# Shaping a minibinder against HisH

Our starting design is a helical minibinder of 69 residues that lays its second helix across strands, loops and short helices on its target. That target is HisH, a subunit of imidazole glycerol phosphate synthase, from Coriobacteriia.

Target sequence: MANAPTIAVIDYHKGNLSSVARGLARAGAEALVTDDPAQIRTADALVLPGVGSFYDAIAFMRESGQDEAVLDAVRGGAGVPFLGICLGLQLLFERGGEGVPTDGAAVESADSYGAGLAPGTVFEAEGRRWVRGLGLLHGSCTVLPSRRLKVPHVGWDQVHLTHSGSRHPLLQGFAEGTNVYFTHSYAVETDIDPSDAVALTHYARNFASVVCRGNLYGCQFHPEKSSAHGHQILENFVALARLSKGLE

Starting design: SYEGMSLRELKEALEAKLREQFGGPYSPLINIDVDDPRDARFLLVFAHDVDDPAERAEFLRAIEAALRR

Predicted starting complex, target first:
């Protein structure tokens, strides 16, 4: 049998993984829900799903060794494809503000983004506390402003592609202005590397709703809950994983 | 050519450039609020859609300079 890619759906014990796993299986992958670092290191591709706080998720990943397993799997010349969904997109970045402990010690960082700090480390920069993410992409995750609009952002909303983003294999067949399902209180800030943002959405402020860099991908919305259009993204990701597996 | 332009002028110039390259209204820029410097930073995202490398570099430099004001 032509090898269906084994895609590890990383379980950090937050959120509902069954919809993601079923979506990947429908797209032709062998979806492996796992919290085991060894299985993460050997999968053909990774999906980091999730809801919950940035701090709680990355702290669990650090305590369980999932953080190092992800970094080992995705870095280097033969890094496997990675898709972060919702919170999983945010964890790709250097720092987040959600759920950060307000008591206890925090490391002072000479770099505003906590360069060299392990994932899950609480540090101070720019007059506030942050949590170090996976640090694979440059940028910060902060709360959506709640002046006139209700936060969290819940519901169907438009995704606006860059032209180069519309040509990216991850977004093949995904049309400009497509509505997808969002449920989040935090989003990537404007400090992102502009070349990593391939789509924007506006709710309370603009934020990158799709990111792509090398083998790293992320969606702020939930493709597994976004009907046929969201399923298209999962199909494209499985195709990228199959291509990556065949080139090894 | 873009040096010294305001963020609003750069948004207009960038929209005109991308409309020329790709046709039709370039609607994603409509949602960028150039009166908010943090939001205006997203002009850099769409500057990367400019095909010509030299002109792309001019837009990027001009937008960065305008943001520093």
């Amino acid at each position: 049998m032509a090898n269906a890619p084994t895609i590890a759906v990383i379980d950090y014990h937050k959120g509902n993984l069954s919809s993601v796993a079923r979506g990947l299986a429908r797209a032709g992958a062998e979806a492996l829900v796992t919290d085991d670092p060894a299985q993460i290191r050997t999968a053909d591709a990774l999906v980091l799903p999730g809801v919950g706080s940035f701090y709680d998720a990355i702290a669990f990943m650090r305590e369980s060794g999932q953080d190092e397993a992800v970094l080992d799997a995705v870095r280097g010349g033969a890094g496997v494809p990675f898709l972060g969904i919702c919170l999983g997109l945010q964890l790709l970045f250097e720092r987040g503000g959600e759920g950060v402990p307000t008591d206890g010690a925090a490391v002072e960082s000479a770099d505003s983004y906590g360069a060299g700090l392990a994932p899950g480390t609480v540090f101070e920069a720019e007059g506030r506390r942050w949590v170090r993410g996976l640090g694979l992409l440059h940028g910060s995750c902060t709360v959506l402003p709640s002046r006139r609009l209700k936060v969290p952002h819940v519901g169907w909303d438009q995704v606006h592609l860059t032209h180069s983003g519309s040509r990216h294999p991850l977004l093949q067949g995904f049309a400009e202005g497509t509505n997808v399902y969002f449920t989040h209180s935090y989003a990537v800030e404007t400090d992102i590397d502009p070349s990593d943002a391939v789509a924007l959405t506006h709710y309370a402020r603009n934020f990158a709703s799709v990111v792509c860099r090398g083998n790293l991908y992320g969606c702020q919305f939930h493709p597994e809950k976004s009907s046929a259009h969201g399923h298209q993204i999962l199909e494209n990701f499985v195709a990228l994983a199959r291509l990556s597996k065949g080139l090894e | 050519s873009y040096e010294g332009m305001s963020l609003r002028e750069l948004k207009e110039a960038l929209e005109a450039k991308l409309r020329e390259q790709f046709g039709g209204p370039y609607s994603p820029l409509i949602n960028i609020d150039v009166d908010d410097p943090r939001d205006a930073r997203f002009l850099l995202v769409f500057a990367h859609d400019v095909d010509d490398p030299a002109e792309r570099a001019e837009f990027l430099r001009a937008i960065e300079a305008a943001l520093r004001r």

Nothing here is measured: every structure and every effect on binding is a computed prediction.

At one end of the second helix, the binder's Arg38 forms a salt bridge with the target's Glu189, while its Asp39 and Arg41 hydrogen-bond to the target's Asn206 and Thr190, respectively. In the middle, the binder's Phe42, Leu44, Val45 and Phe46 cover a target patch that includes Pro194, Ala197 and Leu200. At the other end, the binder's Asp49 hydrogen-bonds to the target's His163 and Ser164.

Each new design modifies the working design, meaning the best one so far.

## The face of the second helix

What consequence does Phe42Ile have for binding? Predicted binding becomes far weaker. The binder's Phe42 rests against the target's Thr190, Leu200, Asn206 and Phe207, and with isoleucine there, no reliable bound arrangement emerges. In this starting context, the smaller, branched side chain may leave too much of that surface uncovered. Phe42 stays.

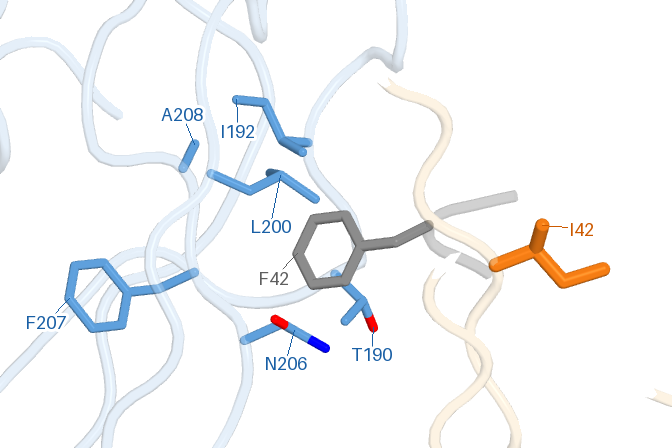
Phe42Ile laid onto the earlier pose, with the old side chain gray, the new one orange, and target residues including Thr190, Leu200, Asn206 and Phe207 blue. Here and below, any dashes link polar atoms that lie close in one sampled model; the text goes by what most predictions agree on, which may be fewer bonds.

I'm curious whether you think Leu44Tyr+Asp49His holds the target more firmly than the working design does. No, it is predicted to hold far less firmly, and its placement becomes uncertain. The binder's Leu44 had lain against the target's Pro194, and Asp49 had bonded to the backbone of the target's His163 and Ser164. A carboxylate suits the exposed amides at the start of a helix, so its loss is a plausible cause, though the bulky tyrosine may share the blame.

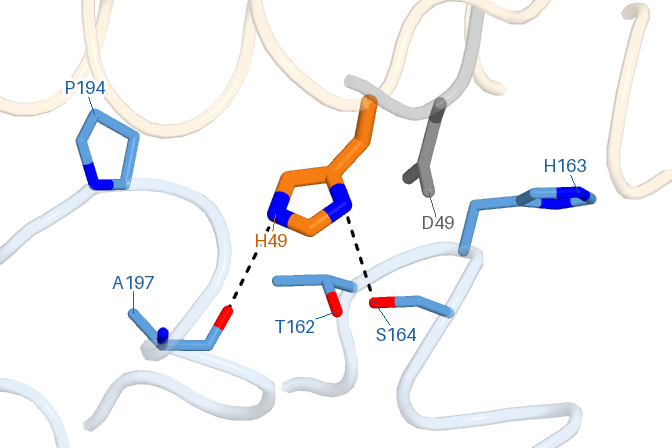
Asp49His beside the target's Thr162, His163 and Ser164.

Is the Phe42Asp+Leu44Val design a stronger binder? No, it is modelled as a much weaker one, with no dependable position on the target. Aspartate puts a charge where the ring met the target's Leu200 and Phe207, and valine shortens the reach toward its Pro194. Burying a charge is generally costly, but we cannot separate the two effects.

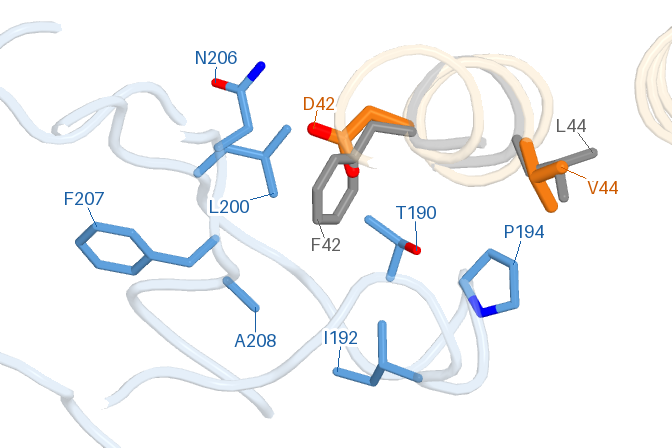
Phe42Asp+Leu44Val laid onto the earlier pose, near the target's Pro194, Leu200 and Phe207.

What would you expect if Val45Leu+Phe46Tyr were applied to the binder? Expect much weaker binding, most likely. The binder's Val45 fits against the target's Pro194 and Ala197, and Phe46 against its Thr162 and Leu200. Both replacements are larger, so crowding is a reasonable guess, although there is no trustworthy complex in which to check it.

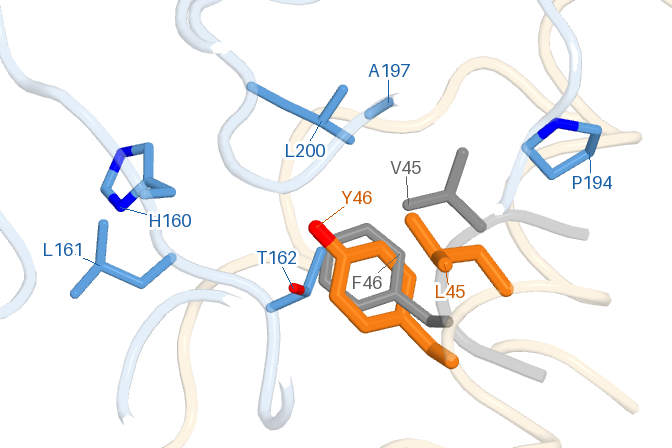
Val45Leu+Phe46Tyr among the target's Thr162, Pro194, Ala197 and Leu200.

What does Arg38Pro+Asp39Glu+Phe42Leu+Leu44Asp do to binding? Computed binding falls sharply, and the binder finds no convincing seat. Together these changes remove the charge paired with the target's Glu189, lengthen the side chain bonded to its Asn206, replace the ring over its Leu200 and put an acid beside its Pro194. Any of them could contribute.

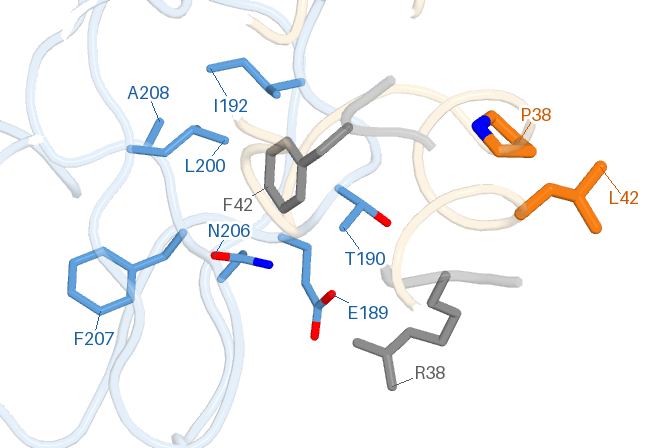
Phe42Leu and Arg38Pro laid onto the earlier pose, with the target's Glu189, Thr190, Leu200 and Asn206.

Would you say Arg38Asp leaves the target more firmly bound? No, less firmly, by prediction. The binder's arginine offered a salt bridge to the target's Glu189 and a backbone hydrogen bond to Thr190, whereas aspartate only grazes Thr190. A short, negative side chain probably makes a poor neighbor for that glutamate. The starting sequence remains our working design.

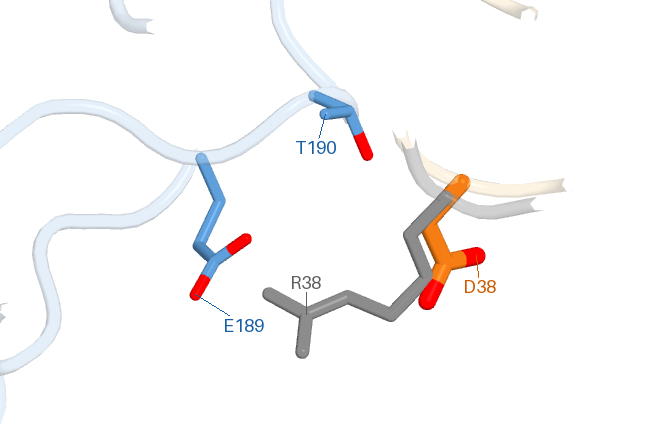
Arg38Asp next to the target's Glu189 and Thr190.

Does Ile30Lys+His48Asn make a stronger binder? Yes, it is predicted to be stronger, and it becomes the working design. The binder's loop position 30 has no lasting contact with the target before or after. Its His48 leaned on the target's Pro194 and Ser195, which asparagine merely brushes. The contacts do not explain the gain, and neither change can claim it alone.

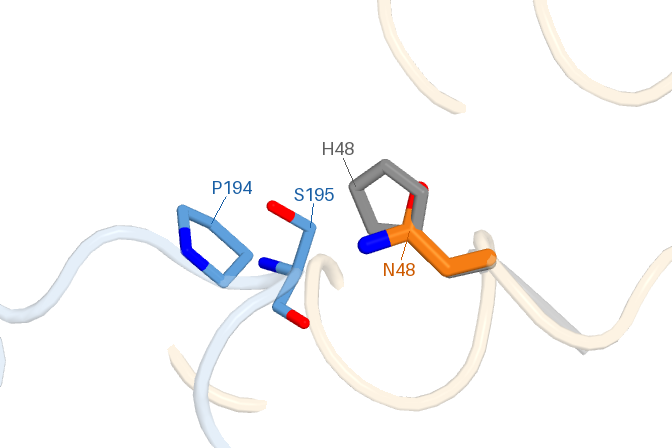
His48Asn beside the target's Pro194 and Ser195.

What would you expect from Phe42Met+Leu44Ile? Expect weaker binding, probably. The binder's Ile44 still meets the target's Pro194. Met42 keeps the target's Thr190 and Leu200 but gives up Asn206 and Phe207. A flexible methionine may fill this site less snugly, though the branched residue at 44 could also strain the helix. Neither change is kept.

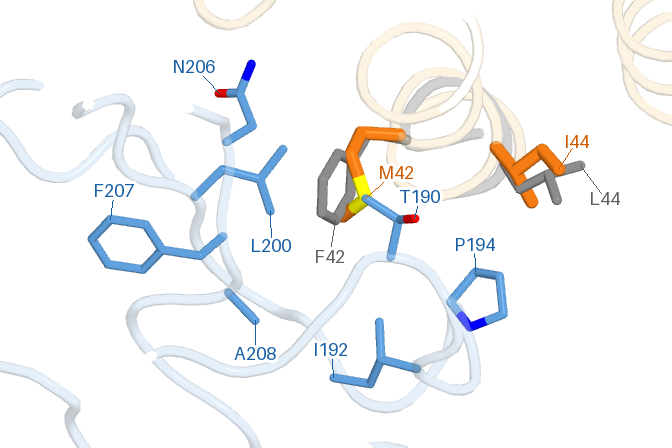
Phe42Met+Leu44Ile with the target's Thr190, Pro194, Leu200, Asn206 and Phe207.

## The first helix and the connecting loop

What consequence does Ser27Leu have for binding? Essentially none is predicted, so the working design stands. Neither side chain at this binder loop position steadily engages the target. Elsewhere, the binder's Arg38 comes near the target's Arg205, another positive charge, without an evident net cost.

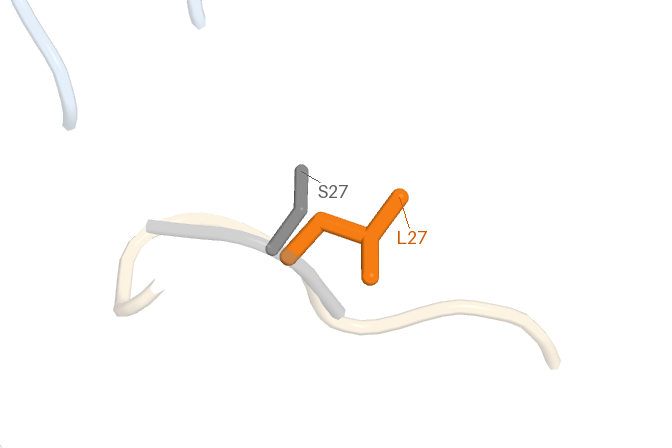
Ser27Leu, with no target residue close enough to be drawn.

I'd welcome your view: does Phe22His hold the target more firmly than the working design? No, its modelled hold is less firm. Phe22, on the binder's first helix, sits against the target's His163, and histidine scarcely reaches it. The binder's Tyr26 gains a hydrogen bond to the backbone of the target's Leu161, but that apparently does not make up for the lost packing.

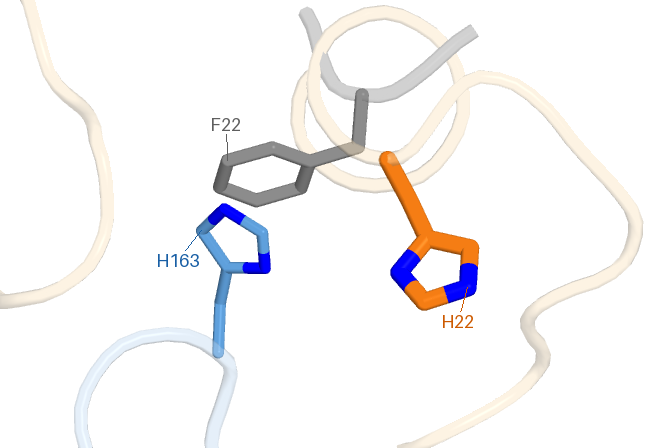
Phe22His beside the target's His163.

Is the Glu15Ile+Phe22His+Ser27Leu+Phe42Ile design a stronger binder? Yes, it is computed to be stronger, and all four changes enter the working design. This time the binder's His22 both rests on the target's His163 and hydrogen-bonds to it. Ile42 covers the target's Thr190, Leu200 and Asn206, though not Phe207, while the binder's positions 15 and 27 remain without stable contacts.

Nearby, the binder's Pro28 settles on the target's His160. Its Asn31 loses a backbone hydrogen bond to the target's Asn206, its Asp39 stops packing there, and its Phe46 leaves the target's Thr162. Recall that Phe22His and Phe42Ile each hurt alone, the latter in the starting design, and that Ser27Leu was neutral. Their effects seem to depend on the surrounding sequence, and we cannot assign the gain to any one change.

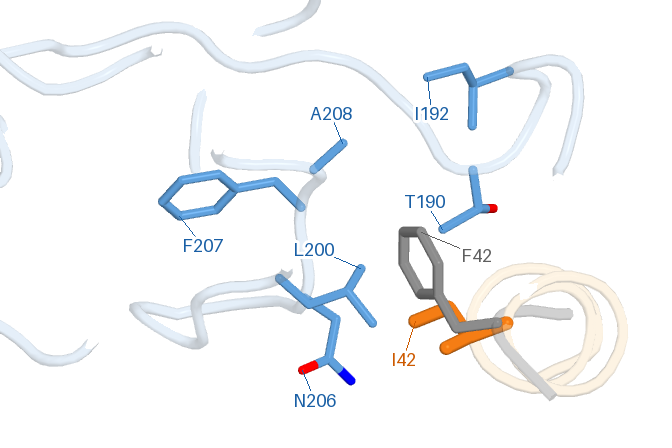
Phe42Ile among the target's Thr190, Leu200, Asn206 and Phe207.

## Both helices and the surface around the target's His163

What would you expect if we applied Asp49Met+Glu64Arg? Weaker binding is the prediction. The binder's Met49 lies against the target's His160, Leu161, Thr162 and Leu200, but loses aspartate's hydrogen bonds to the backbone of His163 and Ser164. Position 64, on the binder's third helix, has no steady contact either way.

The binder's Pro28, Val45 and Phe46 find new packing, yet its His22 stops packing against the target's His163, Arg38 loses its salt bridge, and Asp39 its hydrogen bond to the target's Asn206. This suggests that Asp49 keeps the interface aligned, although its change is not isolated here.

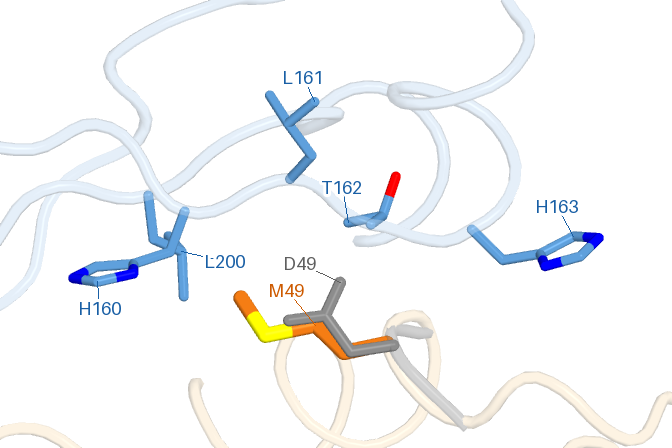
Asp49Met, with the old binder laid onto the new pose, near the target's His160, Leu161, Thr162, His163 and Leu200.

How does His22Ser+Arg38Leu+Leu44Gly+Phe46Asp affect binding? Predicted binding becomes far weaker, and no credible complex forms. The replaced side chains had met the target's His163, Glu189, Pro194 and Leu200, respectively. Lost polar partners, a glycine within a helix and a charge facing leucine are all possible causes.

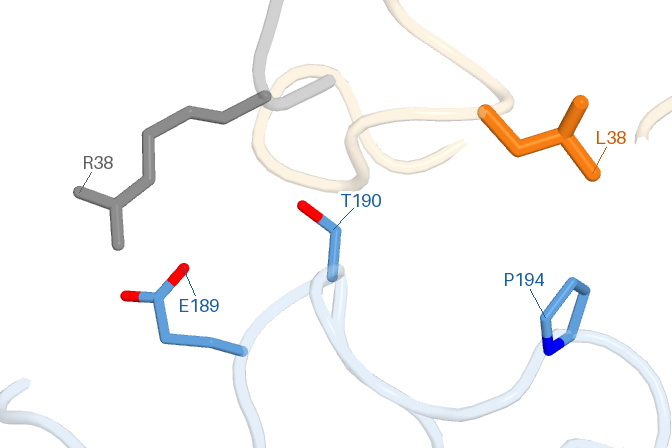
Arg38Leu laid onto the earlier pose, with the target's Glu189, Thr190 and Pro194.

I wonder whether you think Asn48Ala leaves the target more firmly bound. No, less firmly in the modelled complex, so Asn48 stays. Alanine gives up the light touch on the target's Pro194 and Ser195, which may matter more than it appears to. The binder's Arg38 also approaches the target's Arg205, but we saw that with Ser27Leu at no net cost, so it is a doubtful explanation.

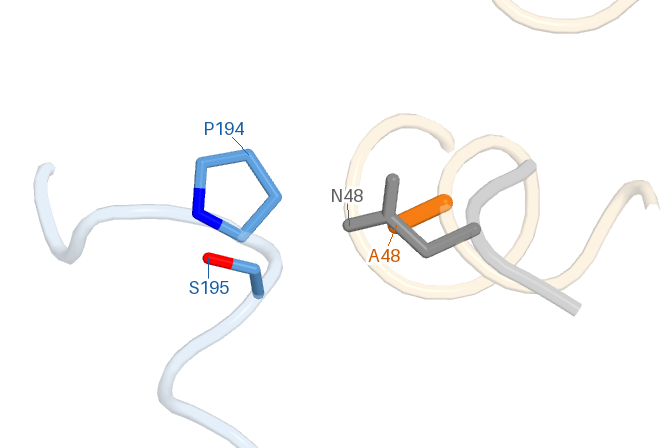
Asn48Ala near the target's Pro194 and Ser195.

Is the Phe46Ala design a stronger binder? Yes, it is predicted to be far stronger, and it becomes the working design. The binder's Phe46 lay against the target's Leu200, while alanine makes no persistent contact. The new contacts appear in the binder's loop, where Tyr26 now meets the target's Thr162, and Leu27 its His160 and Glu176. Removing the ring plausibly makes room for that loop to settle. This fits the poor showing of the design carrying tyrosine here; aspartate is small too, but it brought a charge and came with other changes.

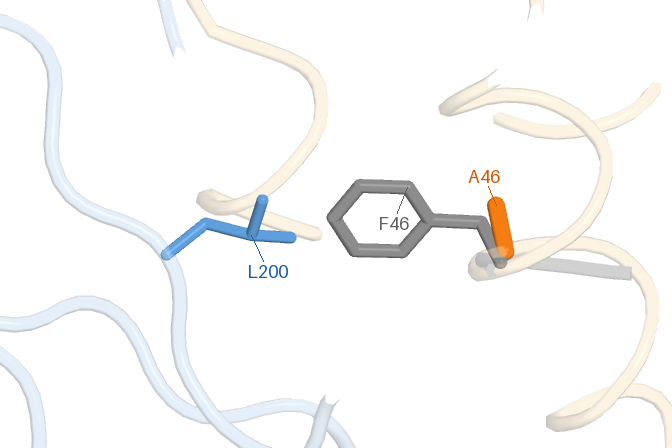
Phe46Ala beside the target's Leu200.

What would you expect of His22Thr? Expect roughly unchanged binding. The binder's threonine still sits against the target's His163, though without the hydrogen bond. Since the histidine that scarcely reached His163 fared worse, close contact seems to matter more here than that bond. The working design keeps His22.

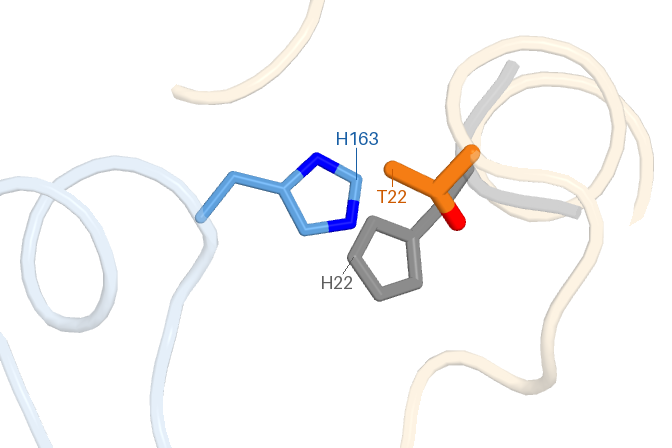
His22Thr next to the target's His163.

What consequence does Leu18Ser+Arg38Tyr have for binding? Computed binding becomes much weaker. The binder's Ser18 loses leucine's contact with the target's His163. Tyr38 preserves the backbone hydrogen bond to the target's Thr190 but cannot form the salt bridge to Glu189. The binder's loop shifts too: Leu27 trades the target's Glu176 for Leu200, and Pro28 leaves the target's Leu161 and Thr162. Either change, or both, could be responsible, and neither is kept.

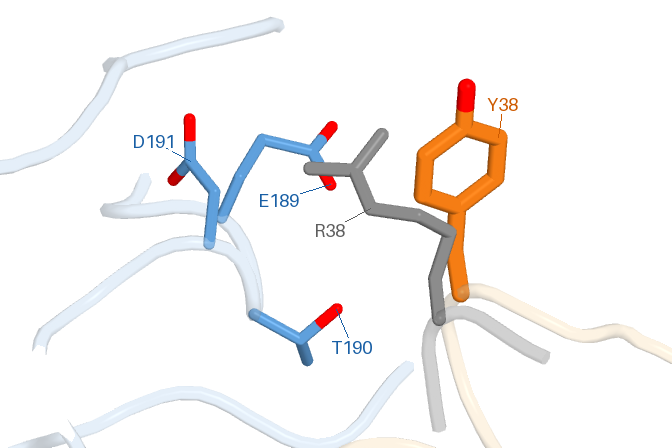
Arg38Tyr with the target's Glu189, Thr190 and Asp191.

## The whole interface

The best design overall carries Glu15Ile+Phe22His+Ser27Leu+Ile30Lys+Phe42Ile+Phe46Ala+His48Asn. It is predicted to bind far better than the start, and its interface is modelled with confidence.

Final design: SYEGMSLRELKEALIAKLREQHGGPYLPLKNIDVDDPRDARILLVAANDVDDPAERAEFLRAIEAALRR

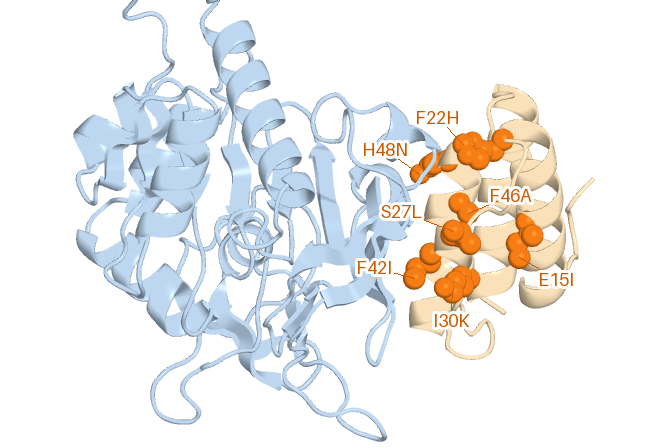
The final complex, with the target pale blue, the binder pale orange, and side chains that differ from the start as orange spheres.

So what does this target want from a binder? The predictions favor a helix with polar anchors at both ends: arginine at binder position 38 for the target's Glu189, and aspartate at 49 for the backbone of its His163 and Ser164. The binder's Asp39 and Arg41 add hydrogen bonds to the target's Asn206 and Thr190, though neither is varied alone.

Between the anchors, they favor nonpolar side chains of fitting size: isoleucine or phenylalanine at binder position 42, depending on context, over the target's Leu200, and Leu44 and Val45 against its Pro194. Binder position 46 does best as alanine, apparently letting Tyr26, Leu27 and Pro28 lie along the target's His160 to His163. That His163 also calls for close packing, supplied by the binder's Leu18 and by histidine or threonine at 22. At binder position 48, asparagine is favored over alanine.

The predictions argue against replacing either anchor and, less directly because those changes come in groups, against putting acids on the nonpolar face or adding bulk at binder positions 45 and 46.